Interviewer: The target is a DUF5655 domain-containing protein from Mycobacteriaceae: MTVVDDWQRTCSEFRIEEIWTGVFASGFGEVGDGRSFSFHTEQHRLVVDIYRPRLAGPVPHDEDVVARGSRHLFEIDVTDERSLAAAVRDVVSGLTR

The starting antibody Fv, numbered sequentially along each chain, is: VH: QVQLVESGGVVVQPGGSLRLSCAASGFTLSRSQMHWVRQAPGKGLEWVSLITWLPSDKHYSDSVKGRFTISRDNSKNSLYLQMNSLRTEDTALYYCAKMSSSSSMRNPFDAWGQGTLVTVSS VL: QSVLTQPPSASGTPGQRVTISCSGSSANIGLFSVNWYQHLPGTAPKLLIYSNNKRPSGVPDRFSGSKSGTSASLAISGLQSEDEADYYCAAQDTTTPYVFGGGTKLTVL

Modelled complex:
Amino acid sequence: MTVVDDWQRTCSEFRIEEIWTGVFASGFGEVGDGRSFSFHTEQHRLVVDIYRPRLAGPVPHDEDVVARGSRHLFEIDVTDERSLAAAVRDVVSGLTR
Amino acid sequence: QVQLVESGGVVVQPGGSLRLSCAASGFTLSRSQMHWVRQAPGKGLEWVSLITWLPSDKHYSDSVKGRFTISRDNSKNSLYLQMNSLRTEDTALYYCAKMSSSSSMRNPFDAWGQGTLVTVSS
Amino acid sequence: QSVLTQPPSASGTPGQRVTISCSGSSANIGLFSVNWYQHLPGTAPKLLIYSNNKRPSGVPDRFSGSKSGTSASLAISGLQSEDEADYYCAAQDTTTPYVFGGGTKLTVL
Repeated sequence: MTVVDDWQRTCSEFRIEEIWTGVFASGFGEVGDGRSFSFHTEQHRLVVDIYRPRLAGPVPHDEDVVARGSRHLFEIDVTDERSLAAAVRDVVSGLTR
Repeated sequence: QVQLVESGGVVVQPGGSLRLSCAASGFTLSRSQMHWVRQAPGKGLEWVSLITWLPSDKHYSDSVKGRFTISRDNSKNSLYLQMNSLRTEDTALYYCAKMSSSSSMRNPFDAWGQGTLVTVSS
Repeated sequence: QSVLTQPPSASGTPGQRVTISCSGSSANIGLFSVNWYQHLPGTAPKLLIYSNNKRPSGVPDRFSGSKSGTSASLAISGLQSEDEADYYCAAQDTTTPYVFGGGTKLTVL
């Protein structure tokens, strides 16, 4: 069981589909309610976009963004998948309350 | 089977422009992190550029910043490198490469093309 | 000069063990996993070792990798003529998304 699988089982529909760790981290996944999200690092911040449900195509565009949030990378170990995934979940959770 | 095939490498004069293509098959390009890596004659591999799943999330080496643009056409499952203001030091064999996700392999390049040769000379 | 330092060449005879070093810094090998690529000129580079010491499917177990501090090593035991190639270490870096060693040309005699 991977860290990604463990997170999916805990939050029935939340999942990260792909994740690339590092200083230039990025990835994407599903919120769990029909909305998708993406994340990437930008300078010293983790940036998360939440997209509207039912995208017209396979890749979201700026017009699809319904929420955006970020947090400083200061206390996030972006080289560790579990730490990065937890930070992403926290930002997504804060944007979708 | 995953395949990457680069094309468009030709001889071009300094100051000129050239667009390289990388045709992908056996995986979904739009859901992948893709890179360009080059090898100058008699030299080693040098990282050039990347584009992530998010189309606006692009990065460049300092040696090409402002001159090269990476892009992707998901309908053609193809990656591109637009090269402007070419210099003799840009002469190299150019590879496209797919980076594996961390959940699989912690970010190595797990697929490469055979390269396309760009020669910048007068 | 390349960000990661490798010897420019190495050699051995069939059956010998050869080791290729890779020296980096706290900004790359000290923080990130090391990967190794085998490259036969005229062909696509091939992933040989990932996550410091793991082999992808199809890579013989005579290839092994290790990492200590800011340095890494590729070892090839039971050297064979088909191992003649260029070998590159690589890792992520804090300022450049991915960096390579200068490459080591391995000759099998």

Where does it sit?

Designer: Across strands and neighbouring loops of the target. CDR-H3 runs along target Glu18 to Thr21, CDR-H2 reaches target Phe28, His40 and Tyr51, and VL meets target Val23, Phe24 and Thr79. Every structure and outcome here comes from computational prediction, with no laboratory measurement behind it.

Interviewer: VL Phe32, in CDR-L1, rests against target Thr79. If we introduce Phe32 to Tyr, should we expect the binder to improve?

Designer: No, expect a steep decline. The mutant has no reliable pose, so contacts cannot tell us why the added hydroxyl is unwelcome.

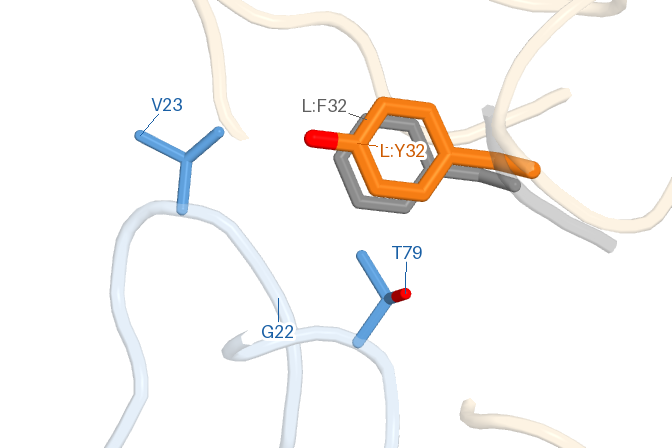
VL Phe32 to Tyr near target Gly22, Val23 and Thr79, with the old side chain gray, the new one orange and target residues blue. Only one of the repeated predictions is pictured each time, with dashes for its possible hydrogen bonds; a bond that most other predictions lack is treated as absent in the text.

Interviewer: VH Ser32, in CDR-H1, only grazes target Trp20. How does Ser32 to Leu affect recognition?

Designer: Predicted recognition suffers badly. Leucine gets no better purchase on Trp20, and VH Gln33 loses its hydrogen bond to target Ser26. The extra bulk may disturb the loop.

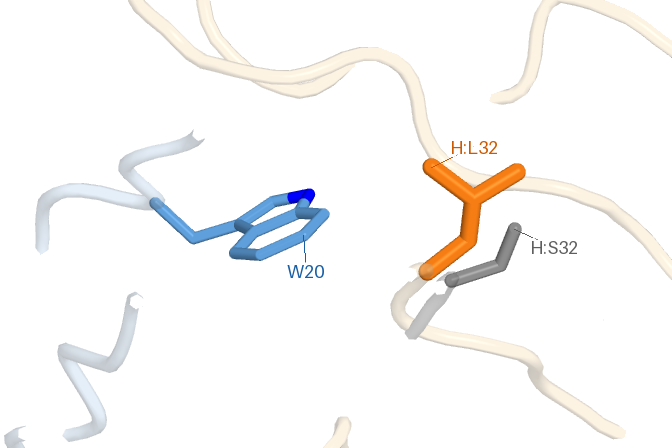
VH Ser32 to Leu beside target Trp20.

Interviewer: Does VH Ser32 to Tyr, at that same edge of target Trp20, represent an improvement?

Designer: No, a large predicted regression, with no trustworthy placement on the target. Both larger residues fare poorly, suggesting there is little room here.

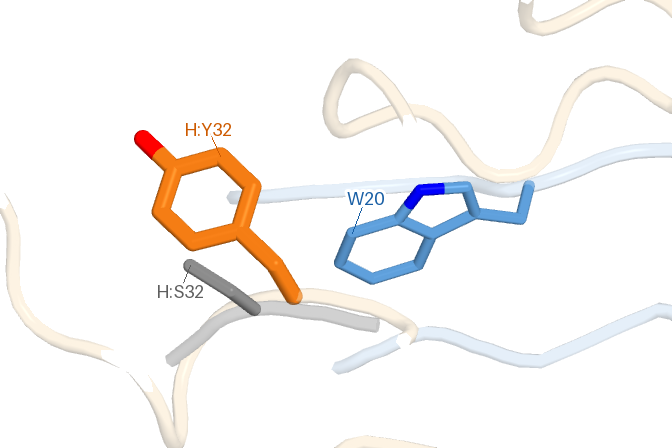
VH Ser32 to Tyr, overlaid on the earlier pose, beside target Trp20.

Interviewer: VH Ser101, in CDR-H3, hydrogen-bonds to target Glu18 and lies against Trp20. If we make Ser101 to Gly, do we lose affinity?

Designer: Yes, predicted affinity falls sharply, and the pose becomes uncertain. Glycine has no hydroxyl to offer the carboxylate, and it may also loosen the loop.

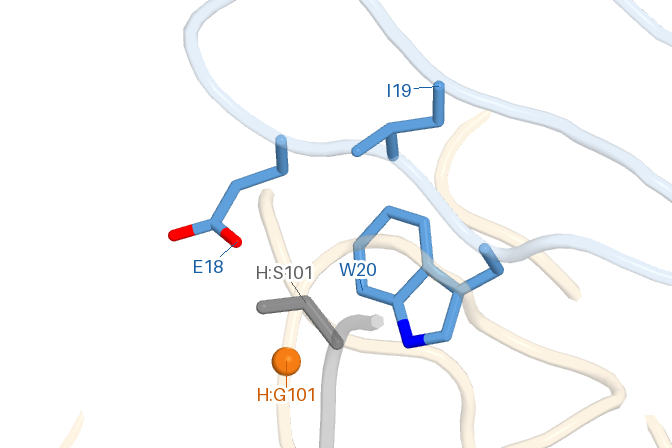
VH Ser101 to Gly, overlaid on the earlier pose, with target Glu18, Ile19 and Trp20.

Interviewer: VL Leu31, in CDR-L1, just brushes target Thr79. Should we expect Leu31 to Arg to help?

Designer: No, expect a severe decline. Arginine still only skims Thr79, while VH Trp53 loses target Tyr51 and VL Thr94 loses target Val23. Such scattered losses suggest the whole Fv shifts.

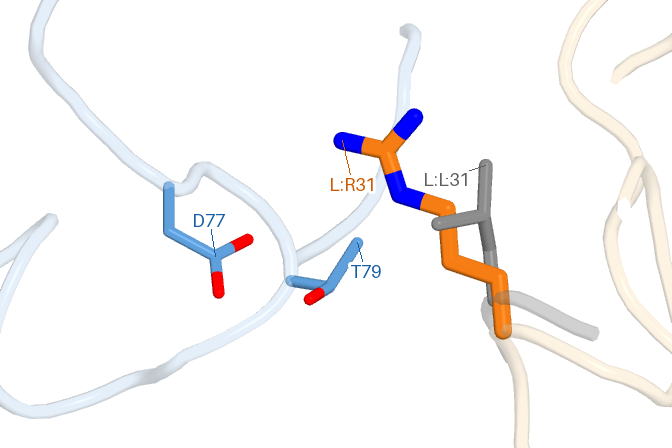
VL Leu31 to Arg near target Asp77 and Thr79.

Interviewer: VH Trp53, in CDR-H2, nestles against target Phe28, Ser38, Tyr51 and Pro60. What does Trp53 to Asn do to recognition?

Designer: Modelled recognition suffers greatly, and no dependable pose emerges. A small amide probably cannot cover this largely aromatic and nonpolar patch as the broad indole does.

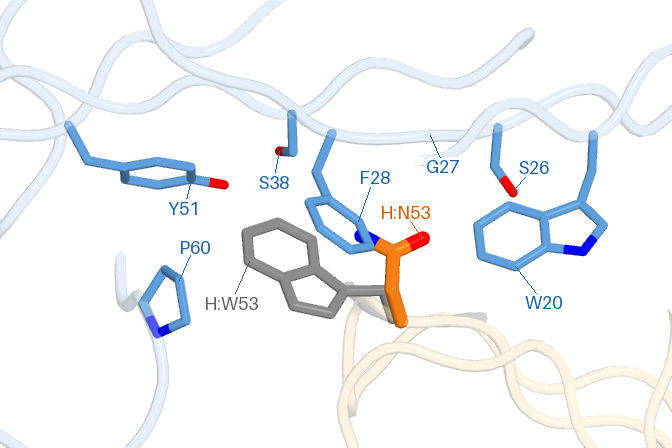
VH Trp53 to Asn with target residues including Phe28, Ser38, Tyr51 and Pro60.

Interviewer: VH Ser102, in CDR-H3, pairs backbones with target Ile19, hydrogen-bonds to Thr21 and sits snugly against both. Is Ser102 to Phe an improvement?

Designer: No, a major predicted regression. Phenylalanine holds no stable contact. VH Ser103 picks up target Glu81, and VH Trp53 bonds to the backbone of target Gly27, but these don't compensate. The ring seems too large for such a close approach.

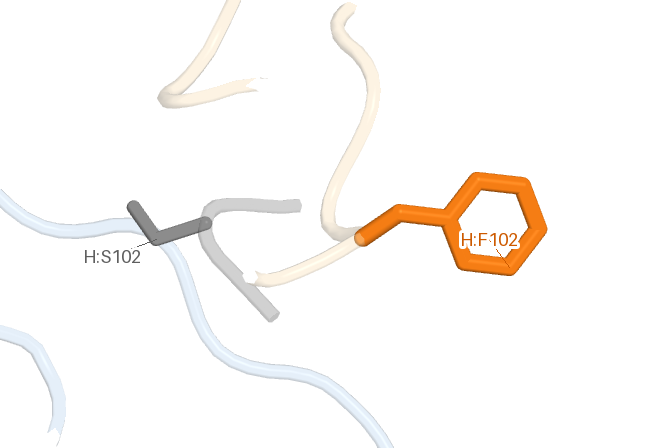
VH Ser102 to Phe, with the old binder overlaid on the new pose.

Interviewer: Back to VL Leu31, at the fringe of target Thr79. Does Leu31 to Thr cost affinity?

Designer: Yes, predicted affinity drops steeply, and the pose is unreliable. Since arginine also fares badly, leucine's hydrophobic side chain may support its own loop; its faint target contact explains little.

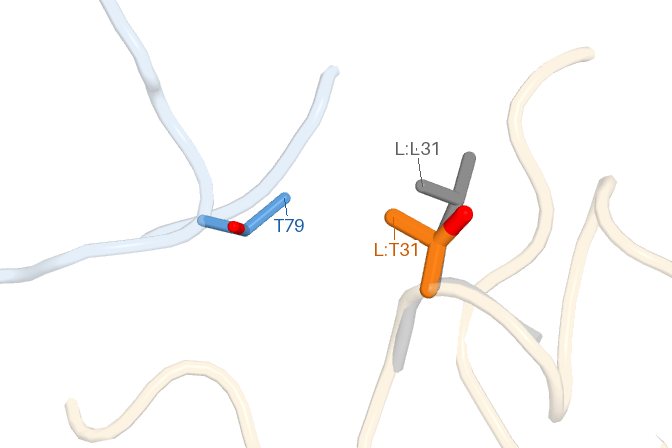
VL Leu31 to Thr, overlaid on the earlier pose, near target Thr79.

Interviewer: VH Gln33, in CDR-H1, lies on target Trp20 and hydrogen-bonds to Ser26. Should we expect a gain from Gln33 to Arg?

Designer: No, expect a decline. Arginine keeps those contacts and adds a hydrogen bond to the backbone of target Phe24, but VH Met99 loses its backbone hydrogen bond to Trp20. The longer side chain may nudge CDR-H3 aside.

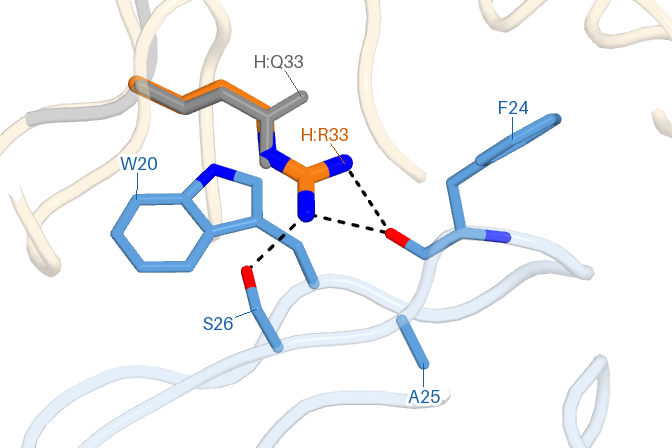
VH Gln33 to Arg with target Trp20, Phe24, Ala25 and Ser26.

Interviewer: VH Asp57, in CDR-H2, leans on target His40. How does recognition respond to Asp57 to Asn?

Designer: Predicted recognition improves, and this mutant becomes the current lead. Asparagine stays against His40, VL Leu31 settles onto target Thr79, and VH Leu54 eases off His40. Perhaps a neutral amide is easier to bury than a carboxylate, though the contacts don't establish that.

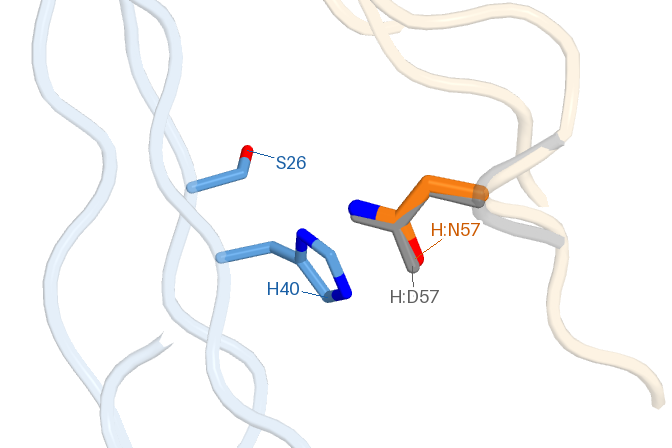
VH Asp57 to Asn with target Ser26 and His40.

Interviewer: With VH Asn57 in place, VL Phe32 still rests on target Thr79. Is Phe32 to Tyr an improvement in this background?

Designer: No, a predicted regression from the current lead. This time the contacts can be read: tyrosine touches target Gly22 and Thr79 and hydrogen-bonds to the backbone of Val23. Those gains don't explain the outcome, but phenylalanine is preferred in both backgrounds.

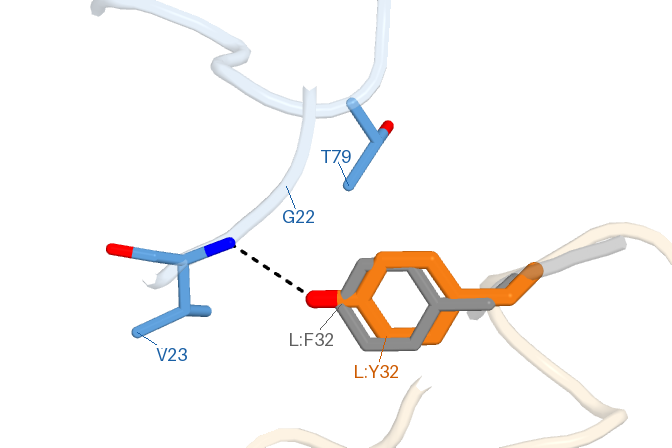
VL Phe32 to Tyr with target Gly22, Val23 and Thr79.

Interviewer: VH Ser102 still hydrogen-bonds to target Ile19 and Thr21. Do we lose affinity with Ser102 to Tyr?

Designer: Yes, predicted affinity falls. Tyrosine finds no lasting contact, and VL Leu31 slips from target Thr79, although VH Asn107 gains a hydrogen bond to Thr21. As with phenylalanine, the ring probably prevents backbone pairing.

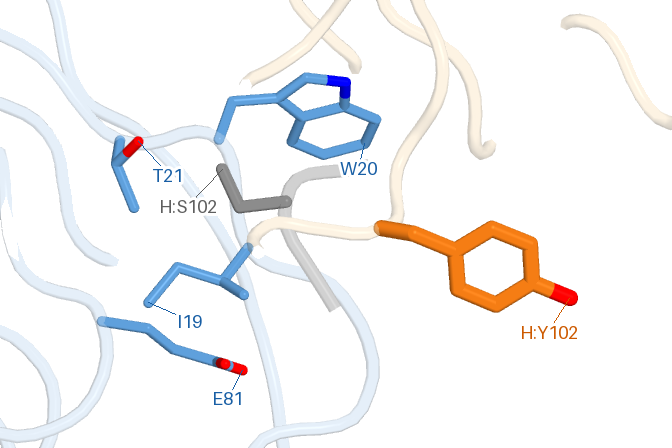
VH Ser102 to Tyr with target Ile19, Trp20, Thr21 and Glu81.

Interviewer: VH Ser101 keeps its hydrogen bond to target Glu18, beside Trp20. Should we expect Ser101 to Val to improve things?

Designer: No, expect a large decline. Valine touches both residues but cannot make that bond. VH Met99 also lets go of Trp20, and VH Asn107 loses its bond to the backbone of target Thr21, suggesting that the branched side chain displaces the loop.

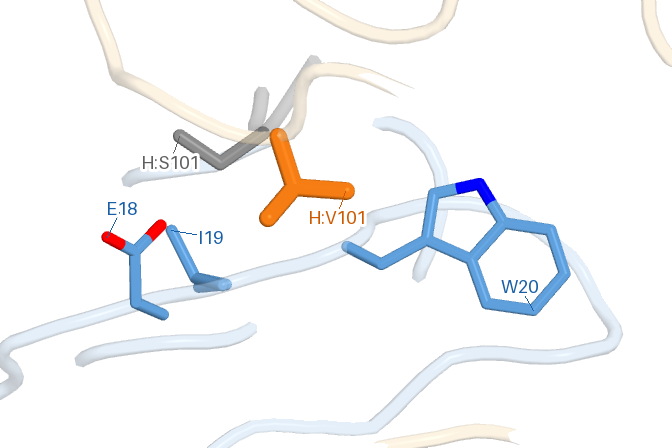
VH Ser101 to Val with target Glu18, Ile19 and Trp20.

Interviewer: VH Leu54, in CDR-H2, now only skims target Ser38, His40, Asp49 and Tyr51. What is the effect of Leu54 to Pro on recognition?

Designer: Predicted recognition improves, so the current lead now carries Pro54 alongside Asn57. Proline sits against Ser38. VH Trp53 gains target Leu55 and a hydrogen bond to the backbone of target Pro58, which VH framework residue Asn74 also touches. Proline restricts the backbone, and may hold the loop in a shape that seats Trp53 better.

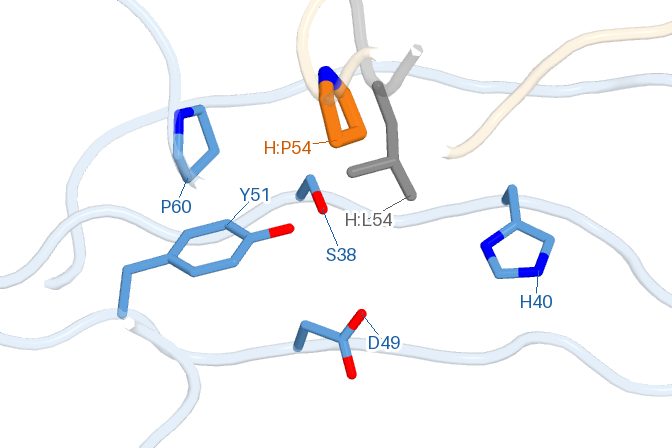
VH Leu54 to Pro with target Ser38, His40, Asp49, Tyr51 and Pro60.

Interviewer: Consider VH Ser101 again, bonded to target Glu18 and touching Trp20. Does Ser101 to Tyr improve on the current lead?

Designer: No, a large predicted regression. Tyrosine lies against both residues without bonding to Glu18. VL Phe32 gains target Gly22, but VH Met99 and Ser102 lose hydrogen bonds to Trp20 and the backbone of target Ile19, respectively. Together with glycine and valine, this suggests the position needs a hydroxyl on a short side chain.

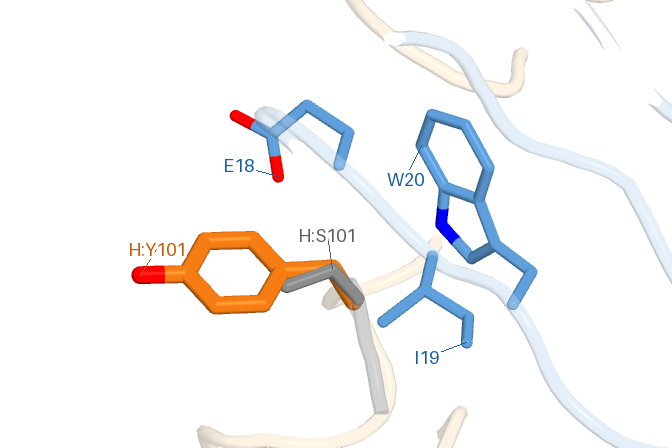
VH Ser101 to Tyr with target Glu18, Ile19 and Trp20.

Interviewer: VH Thr52, in CDR-H2, now has only a glancing contact with target Ser26. If we make Thr52 to Ser, do we lose affinity?

Designer: Yes, predicted affinity falls. Serine forms a hydrogen bond to Ser26, but VH Trp53 loses target Leu55. Threonine's methyl group may help brace the loop around that tryptophan.

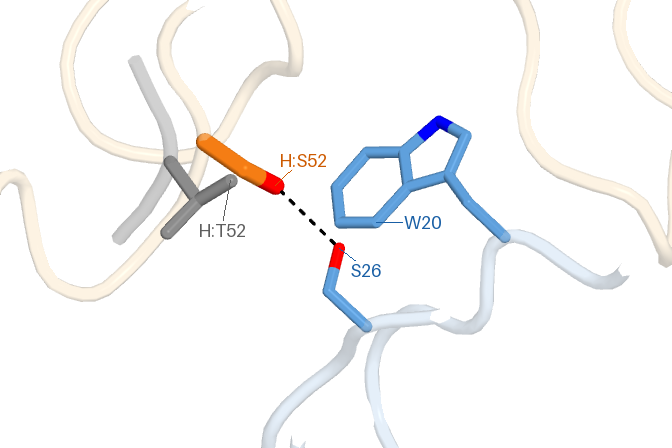
VH Thr52 to Ser with target Trp20 and Ser26.

Interviewer: Which design comes out best overall?

Designer: The one carrying VH Asp57 to Asn and VH Leu54 to Pro. It is predicted to bind far better than the start, with a confidently modelled interface. Its sequence is: VH: QVQLVESGGVVVQPGGSLRLSCAASGFTLSRSQMHWVRQAPGKGLEWVSLITWPPSNKHYSDSVKGRFTISRDNSKNSLYLQMNSLRTEDTALYYCAKMSSSSSMRNPFDAWGQGTLVTVSS VL: QSVLTQPPSASGTPGQRVTISCSGSSANIGLFSVNWYQHLPGTAPKLLIYSNNKRPSGVPDRFSGSKSGTSASLAISGLQSEDEADYYCAAQDTTTPYVFGGGTKLTVL

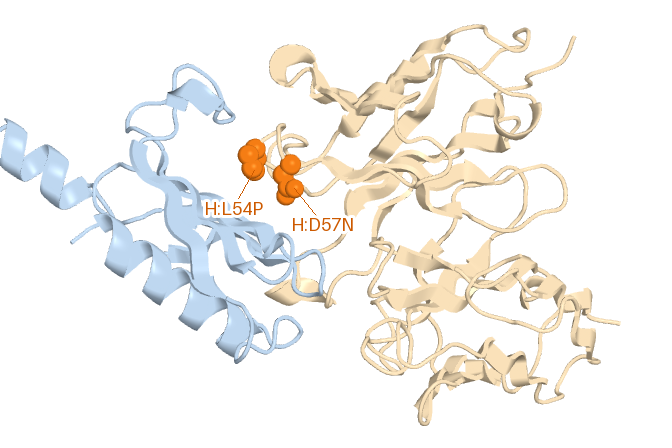
The final complex, with the target pale blue, the binder pale orange and the side chains that differ from the start as orange spheres.

Interviewer: So what does this target want from a binder?

Designer: The predictions favor a CDR-H3 that lies close along target Glu18 to Thr21, with small serines at VH 101 and 102 and the backbone hydrogen bond from VH Met99 intact. They favor a broad aromatic at VH 53 covering target Phe28, Tyr51 and the loop from Leu55 to Pro60, with threonine at VH 52, proline at VH 54 and neutral asparagine at VH 57.

Around that core, the favored design keeps VH Gln33 against target Trp20 and Ser26, VH Arg31 in its untested salt bridge with target Glu17, and hydrophobic VL Leu31 and Phe32 near target Thr79. The predictions disfavor bulk at VH 32, 101 and 102, stripping the hydroxyl from VH 101, and swaps that gain a local hydrogen bond while disturbing CDR-H3 or VH Trp53.